# Fitting a nanobody to a bacterial BFN domain

A phenylalanine on a strand, beside a helix and ringed by charged residues, marks the site on our target, a bacterial BFN domain-containing protein.

Target: MVKRVIEVKVLGFARDKERDAPILLLEEEGEARRVLPIWIGEYEADAIIRGLNNLPYPRPLTHELIVSIIKGLGFELMKVEVTKLVNGTYYANIVLRKDNTIYEIDSRPSDAIALASIVKAPIYVSEDVMESSSIKIDIEENREMDVRKYLRNVNPEDFGETEL

Starting nanobody: EVQLVESGGGLVQPGGSLTLSCAASGSNFAYYDFAWYRQAPGKKRELVAGITVAGRTYYMDSVKGRFTISRDNAKNSVYLQMNSLRAEDTAVYYCAAKDYYDWGDYKYWGQGTLVTVSS

The two are predicted to dock like this:
Amino acid sequence: MVKRVIEVKVLGFARDKERDAPILLLEEEGEARRVLPIWIGEYEADAIIRGLNNLPYPRPLTHELIVSIIKGLGFELMKVEVTKLVNGTYYANIVLRKDNTIYEIDSRPSDAIALASIVKAPIYVSEDVMESSSIKIDIEENREMDVRKYLRNVNPEDFGETEL
Amino acid sequence: EVQLVESGGGLVQPGGSLTLSCAASGSNFAYYDFAWYRQAPGKKRELVAGITVAGRTYYMDSVKGRFTISRDNAKNSVYLQMNSLRAEDTAVYYCAAKDYYDWGDYKYWGQGTLVTVSS
């Protein structure tokens, strides 16, 4: 059976005021425009922003170092996938290739997405996760603003996290 | 803290084009979301376009397809390319910023630049 996945992009971030922690917002490509919120750490949010914006640093930071190791060993980072939500925790895979061999590495979504942002690899979410955990916002104007207003009143316990 | 200075406003004929610029000073430009707002005489300030730290953009319906927001992290600048201008686009345009995960209203504002679309 072919497992269906949905390509997503980083829309941006929101703040959980109670935890003072970032919420990563992943928006589905195409017309459905579902948004998956994932509570993440501040350091991982910073890594995603650095990757998306190609921010220079004098010395490699941890996520950039991981990419350098992957590339230095001859691997290609093909994609990342958010695969499931189990007991409030999201799981992800980093999909690597070397020669004709595929490697799947277990990861937190925040770390996987940070690596994908650095190398500009596609990000996918399983259909099951999108169906169960996304926000369906049918907003014709100011979509990002309206998503953030919606999240203002939700409890983090209603959504998954990437905590260690 | 960020300080914002708009430029590029002026008088333009209907159907014409203008590019607005917003120069941001201060640290951490890449960690802000930005937006352009406008306020016509006698009307409330309204959101025109926004861009997140991820580079995702959103627009009010009346400007979709005509306006393009962009950011250049190397130049610490935000732009609004305005094409196919109409008389109703006449307003003072403001650049606004907020921290990348703040879901309150935009905290930092420029002084505005006037755009007049007139025959």

All structures and changes in binding here are predictions, not measurements. Numbering is sequential along each chain, not by an antibody scheme. Mutations are always in the binder, and are carried forward only when the mutant improves on the parent sequence, the best design so far.

## 1. Y31N and Y101N

Problem: Tyr31 (CDR1) hydrogen-bonds to target Asp46 and touches Ile49 and Leu55; Tyr101 (CDR3) lies along target Ala14 and Arg15. What do asparagines do here?

Solution: Predicted affinity decreases sharply, and no reliable complex emerges. Asparagine probably covers too little surface to replace both rings.

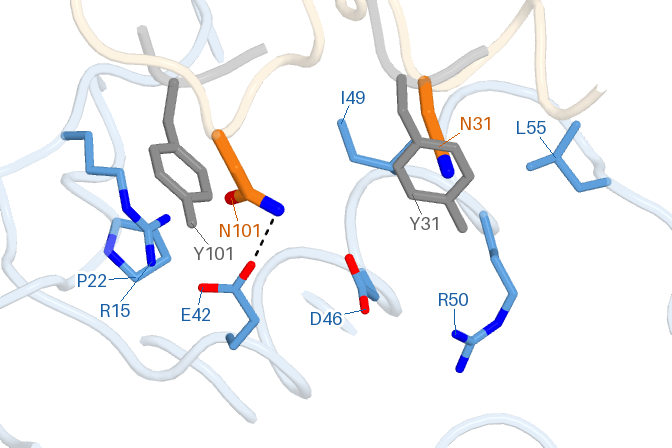
Y31N and Y101N near target Arg15, Asp46 and Ile49, with old side chains gray, new ones orange and target residues blue. The close-ups each come from a single predicted structure, whose polar contacts are dashed; some don't hold up in repeat predictions, and the text doesn't count them.

## 2. D33E and T52Q

Problem: Asp33 (CDR1) has no steady partner; Thr52 (CDR2) hydrogen-bonds to the target's Leu11 backbone. What if both grow longer?

Solution: A much weaker binder is expected. Glu33 gains a salt bridge to target Arg148, but Gln52, perhaps too long, leaves Leu11 for target Glu144.

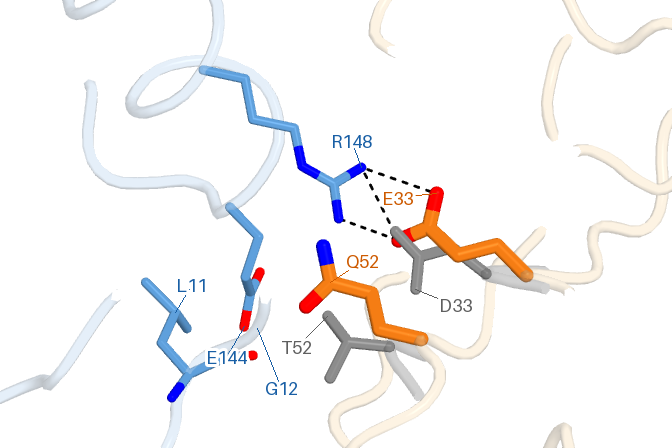
D33E and T52Q near target Leu11, Glu144 and Arg148.

## 3. Y31H and V53N

Problem: Tyr31 meets target Asp46, while Val53 (CDR2) rests against target Phe13 and Ile49. How do more polar replacements fare?

Solution: Predicted affinity falls steeply, leaving the binder's placement uncertain. Pressing an amide against hydrophobic residues may be part of the cost.

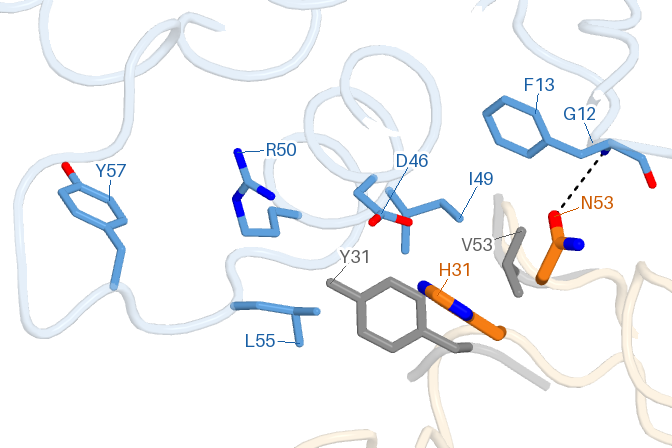
Y31H and V53N near target Phe13, Asp46 and Ile49.

## 4. Y100W and G104D

Problem: In CDR3, Tyr100 touches target Phe13 and Ile49, and Gly104 has no lasting contact. What follows from enlarging both?

Solution: Predicted affinity increases, and both mutations are kept. Trp100 also reaches target Pro22 and Ala45, while Asp104 grazes target Arg148. The larger ring plausibly covers the hydrophobic patch better, though either mutation could contribute.

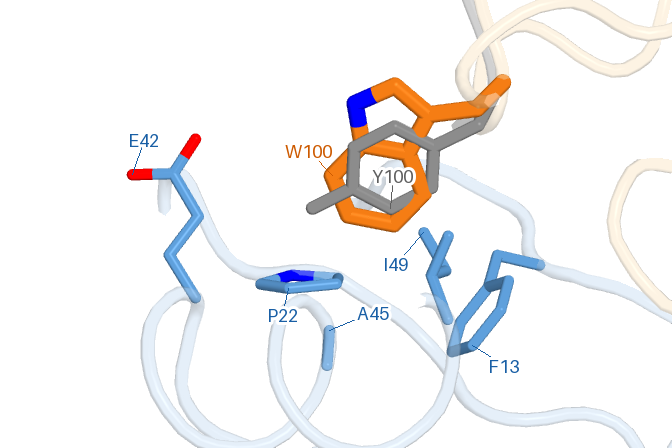
Y100W near target Phe13, Pro22, Ala45 and Ile49.

## 5. A30H and Y31F

Problem: Ala30 (CDR1) touches target Leu55, and Tyr31 bonds to target Asp46. What if one gains a ring and the other loses its hydroxyl?

Solution: The mutant is expected to bind far more weakly and has no dependable pose. Crowding or the missing hydrogen bond could be responsible.

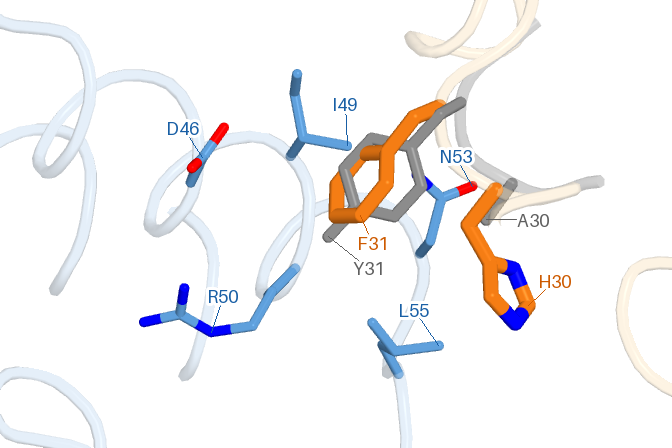
A30H and Y31F near target Asp46 and Leu55.

## 6. A54V and Y101I

Problem: Ala54 (CDR2) touches target Val10; Tyr101 hydrogen-bonds to target Glu42 and the Arg15 backbone. Do branched hydrophobic residues suit?

Solution: Predicted affinity decreases. Val54 shifts to target Gly12, Phe13 and Leu52; Ile101 touches target Arg15 and Pro22 without either hydrogen bond. Binder Thr52 also loses its backbone bond, suggesting a poorer fit along the strands.

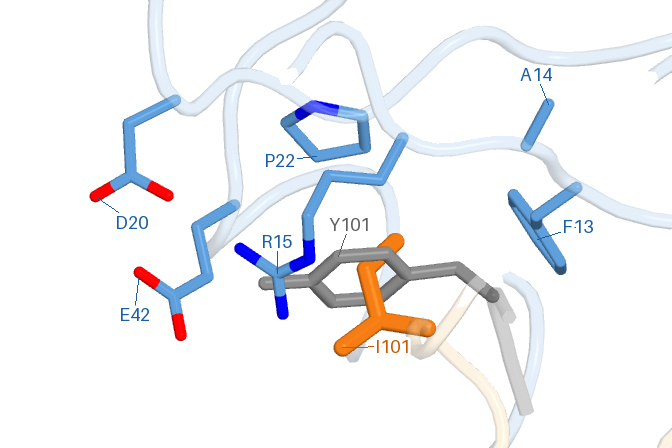
Y101I near target Arg15, Pro22 and Glu42.

## 7. R56I and Y101F

Problem: Arg56 (CDR2) forms salt bridges with target Glu27 and Glu29, and Tyr101 bonds to target Glu42. What happens when both turn nonpolar?

Solution: A large decrease in predicted affinity follows, with no trustworthy arrangement. The likely cause is that neither replacement can pair with those glutamates.

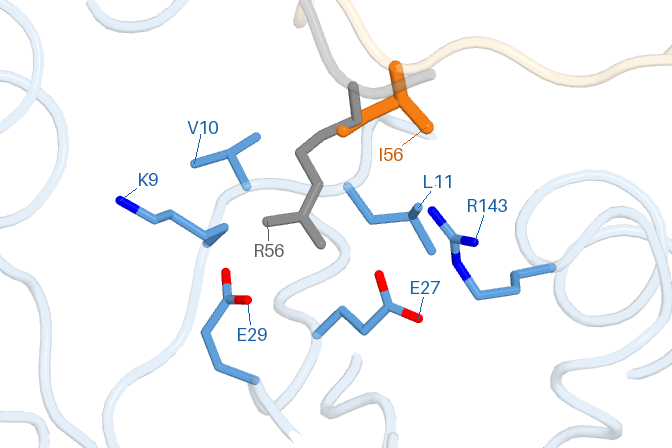
R56I near target Leu11, Glu27 and Glu29.

## 8. G55N and Y101R

Problem: Gly55 (CDR2) lacks a regular partner; Tyr101 spans target Phe13 to Arg15 and reaches Glu42. What do an amide and a positive charge bring?

Solution: This is expected to be a stronger binder and becomes the parent sequence. Arg101 forms a salt bridge with target Glu42 while its backbone still bonds to Arg15, and Asn55 brushes target Asn53. Binder Asp105 also pairs with target Arg152, so better charge matching may explain the gain.

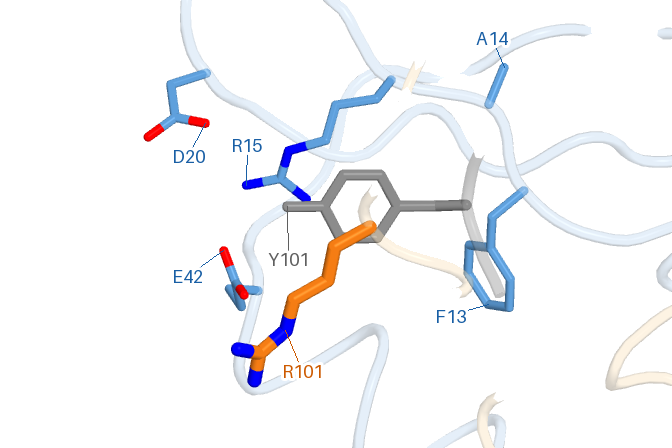
Y101R near target Arg15 and Glu42.

## 9. W100Y and W103D

Problem: Trp100 covers the target's Phe13 patch; Trp103 (CDR3) lies against target Arg15, Lys17 and Arg152. What if both tryptophans go?

Solution: Predicted affinity is essentially unchanged, so the parent sequence stays. Tyr100 loses target Pro22 and Glu42, and Asp103 touches only target Lys17. An acid among basic residues might offset the lost packing.

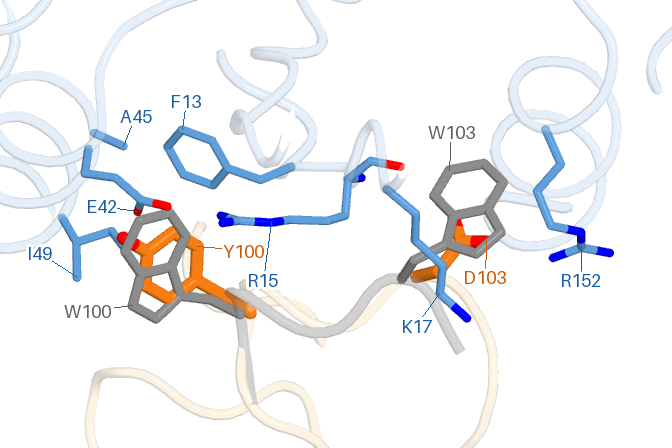
W100Y and W103D near target Phe13, Lys17 and Arg152.

## 10. T52I and Y58K

Problem: In CDR2, Thr52 hydrogen-bonds to the target's Leu11 backbone, and Tyr58 to target Glu144. How do isoleucine and lysine compare?

Solution: Binding is predicted to be much weaker. Ile52 touches target Glu144 and Lys58 meets target Asn142, but both hydrogen bonds disappear, which probably matters more.

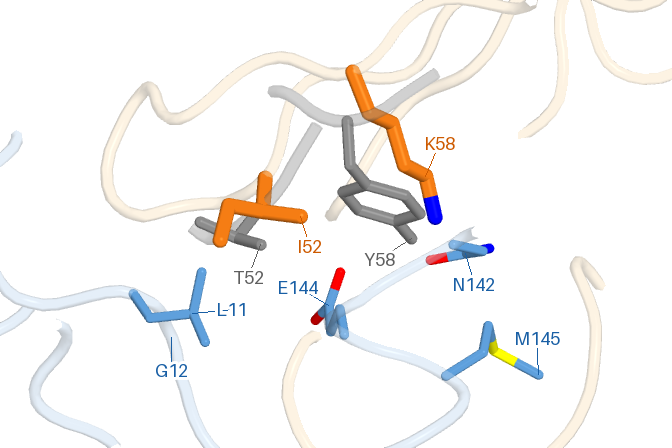
T52I and Y58K near target Leu11, Asn142 and Glu144.

## 11. V53F and A54Y

Problem: Val53 sits on target Phe13 and Ile49, and Ala54 on target Val10. What do aromatic rings do here?

Solution: Predicted affinity drops greatly, and the binder finds no convincing position. This turn of CDR2 probably lacks room for both rings.

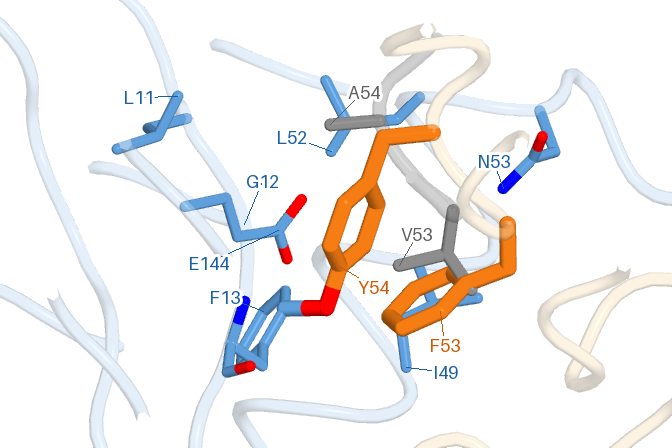
V53F and A54Y near target Phe13, Ile49 and Leu52.

## 12. D33H and R56N

Problem: Asp33 now pairs with target Arg148, and Arg56 with target Glu27 and Glu29. What comes of replacing both charges?

Solution: The expected result is a far weaker binder. His33 only skims target Glu144, and Asn56 takes over binder Thr52's bond to target Leu11. That exchange seemingly cannot repay the lost salt bridges.

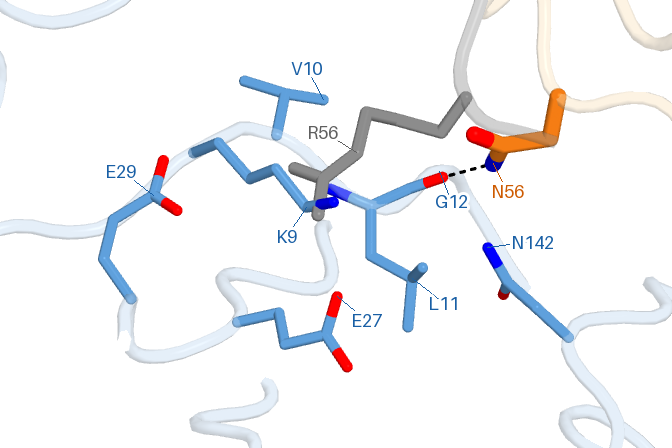
R56N near target Leu11, Glu27 and Glu29.

## 13. W100Y and R101Y

Problem: Trp100 reaches from target Phe13 to Pro22, and Arg101 pairs with target Glu42. What if both return to tyrosine?

Solution: Predicted affinity decreases. Tyr100 misses target Pro22, while Tyr101 bonds to the target's Arg15 backbone but offers no salt bridge. Both losses may contribute.

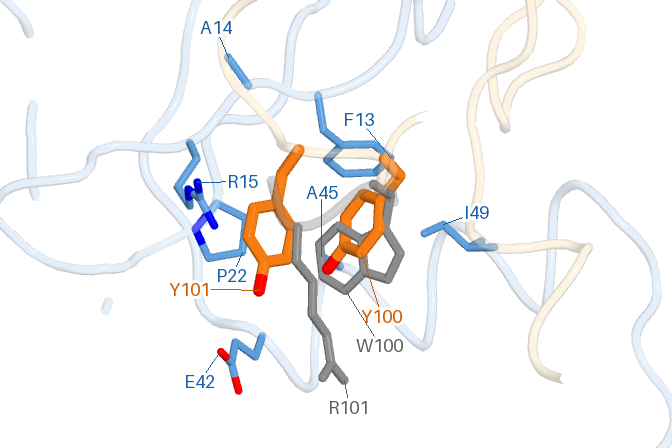
W100Y and R101Y near target Phe13, Pro22 and Glu42.

## 14. N55E and W100Y

Problem: Asn55 lightly contacts target Asn53, and Trp100 fills the patch around target Phe13. How do glutamate and tyrosine fare?

Solution: A weaker binder is expected. Glu55 remains marginal, and Tyr100 keeps only target Phe13 and Ile49. Reduced packing is a plausible cause, although mutant 9 tolerates this tyrosine in different company.

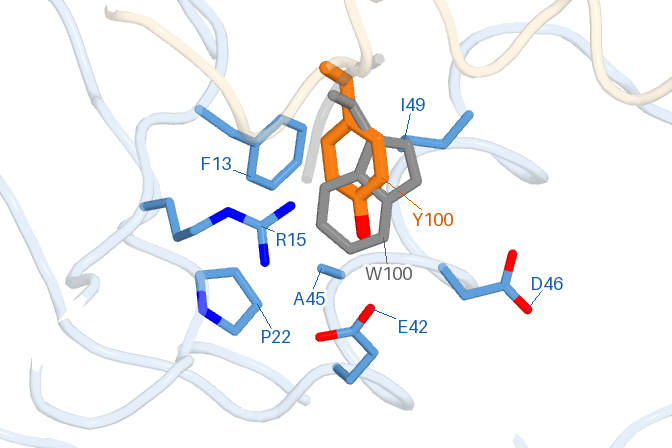
W100Y near target Phe13, Pro22 and Ile49.

## 15. Y31E and W100L

Problem: Tyr31 bonds to target Asp46 and shares target Ile49 with Trp100. What happens with an acid and an aliphatic chain instead?

Solution: Predicted affinity decreases heavily, with no settled complex to inspect. Glu31 may repel target Asp46, and leucine offers less surface than tryptophan.

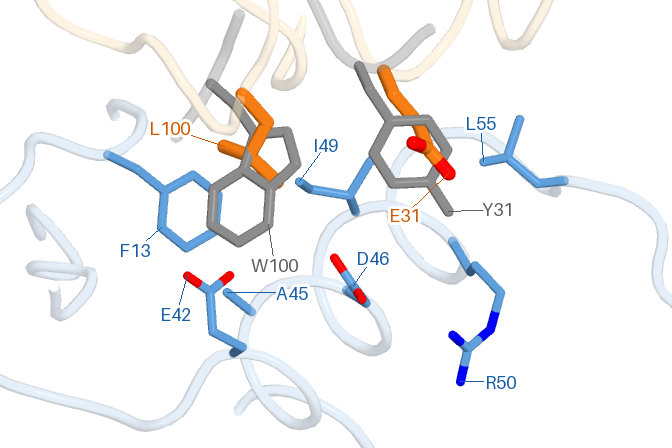
Y31E and W100L near target Phe13, Asp46 and Ile49.

## 16. A30L and Y31K

Problem: Ala30 and Tyr31 both touch target Leu55, and Tyr31 also bonds to target Asp46. Do leucine and a positive charge suit these partners?

Solution: Far weaker binding is predicted, and the pose is unresolved. Lysine presumably cannot mimic the flat ring, or Leu30 crowds the interface.

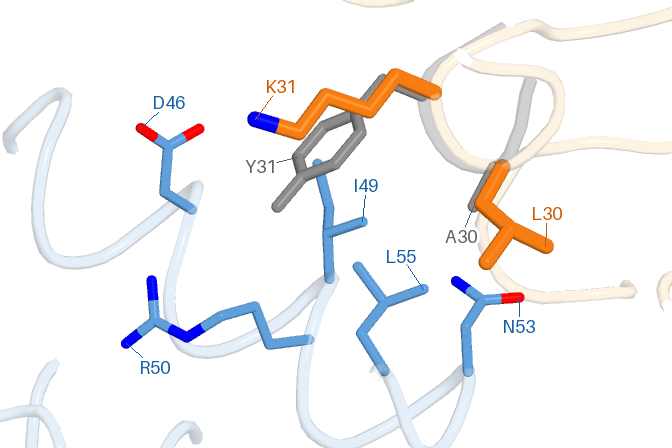
A30L and Y31K near target Asp46, Ile49 and Leu55.

## 17. R56E and R101F

Problem: Arg56 pairs with target Glu27 and Glu29, and Arg101 with target Glu42. What if one charge is reversed and the other removed?

Solution: Predicted affinity falls sharply. Glu56 still touches target Lys9 and Leu11 but faces Glu27, which probably repels it. Phe101 holds target Arg15 but loses Glu42.

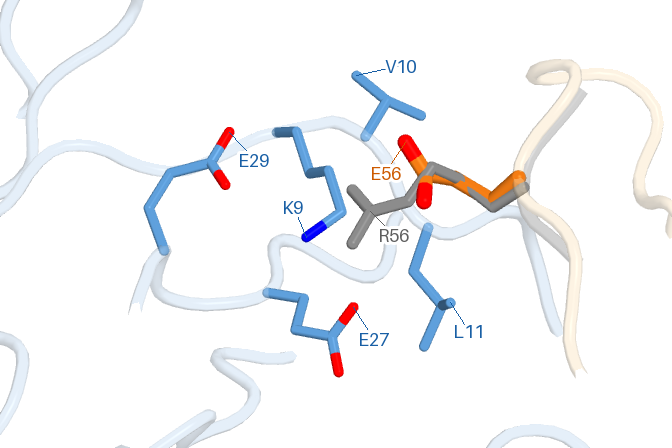
R56E near target Lys9, Glu27 and Glu29.

## 18. T52N and K98R

Problem: Thr52 bonds to the target's Leu11 backbone and touches Glu144; Lys98 (CDR3) sits near target Arg148. What do asparagine and arginine change?

Solution: Predicted affinity increases, and both mutations are kept. Asn52 hydrogen-bonds to both target partners, while Arg98 still faces a like charge. Binder Arg56 gains a bond to the target's Val10 backbone, and binder Asp102 one to target Arg148. The added hydrogen bonds seem to outweigh salt bridges lost with target Glu29 and Arg148.

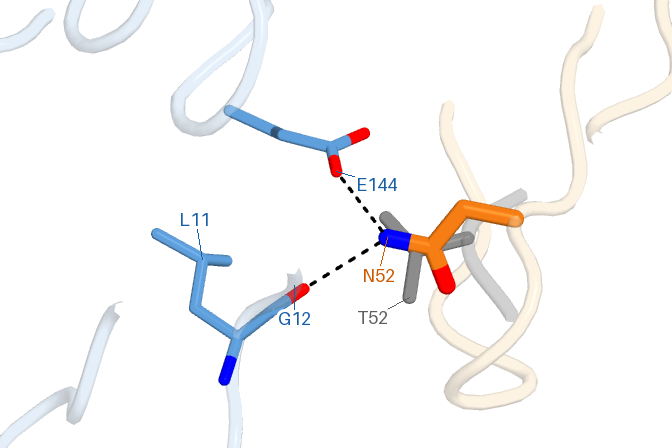
T52N near target Leu11, Gly12 and Glu144.

## What this target wants

The best design is mutant 18, carrying T52N, G55N, K98R, Y100W, Y101R and G104D. It is expected to be a much stronger binder than the start.

Final nanobody: EVQLVESGGGLVQPGGSLTLSCAASGSNFAYYDFAWYRQAPGKKRELVAGINVANRTYYMDSVKGRFTISRDNAKNSVYLQMNSLRAEDTAVYYCAARDWRDWDDYKYWGQGTLVTVSS

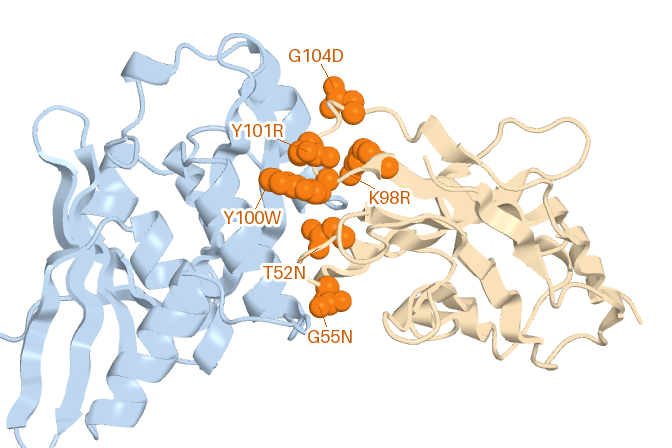
The final complex, target pale blue and binder pale orange, with side chains that differ from the start as orange spheres.

Because the mutations come in pairs, preferences at single positions are inferences. Around target Phe13 and Ile49, the predictions favor hydrophobic cover from the binder: a large aromatic at 100, preferably tryptophan, a compact Val53, and Tyr31, which also bonds to target Asp46.

Around that core they favor matched polar groups. Binder position 52 suits a short side chain that bonds to the target's Leu11 backbone. Arginines at 56 and 101 face target Glu27 and Glu42, and binder Asp104 ends up paired with target Arg152.

The predictions argue against replacing binder Tyr31, adding bulk at 30, 53 or 54, making 52 long or nonpolar, and removing the positive charge at 56.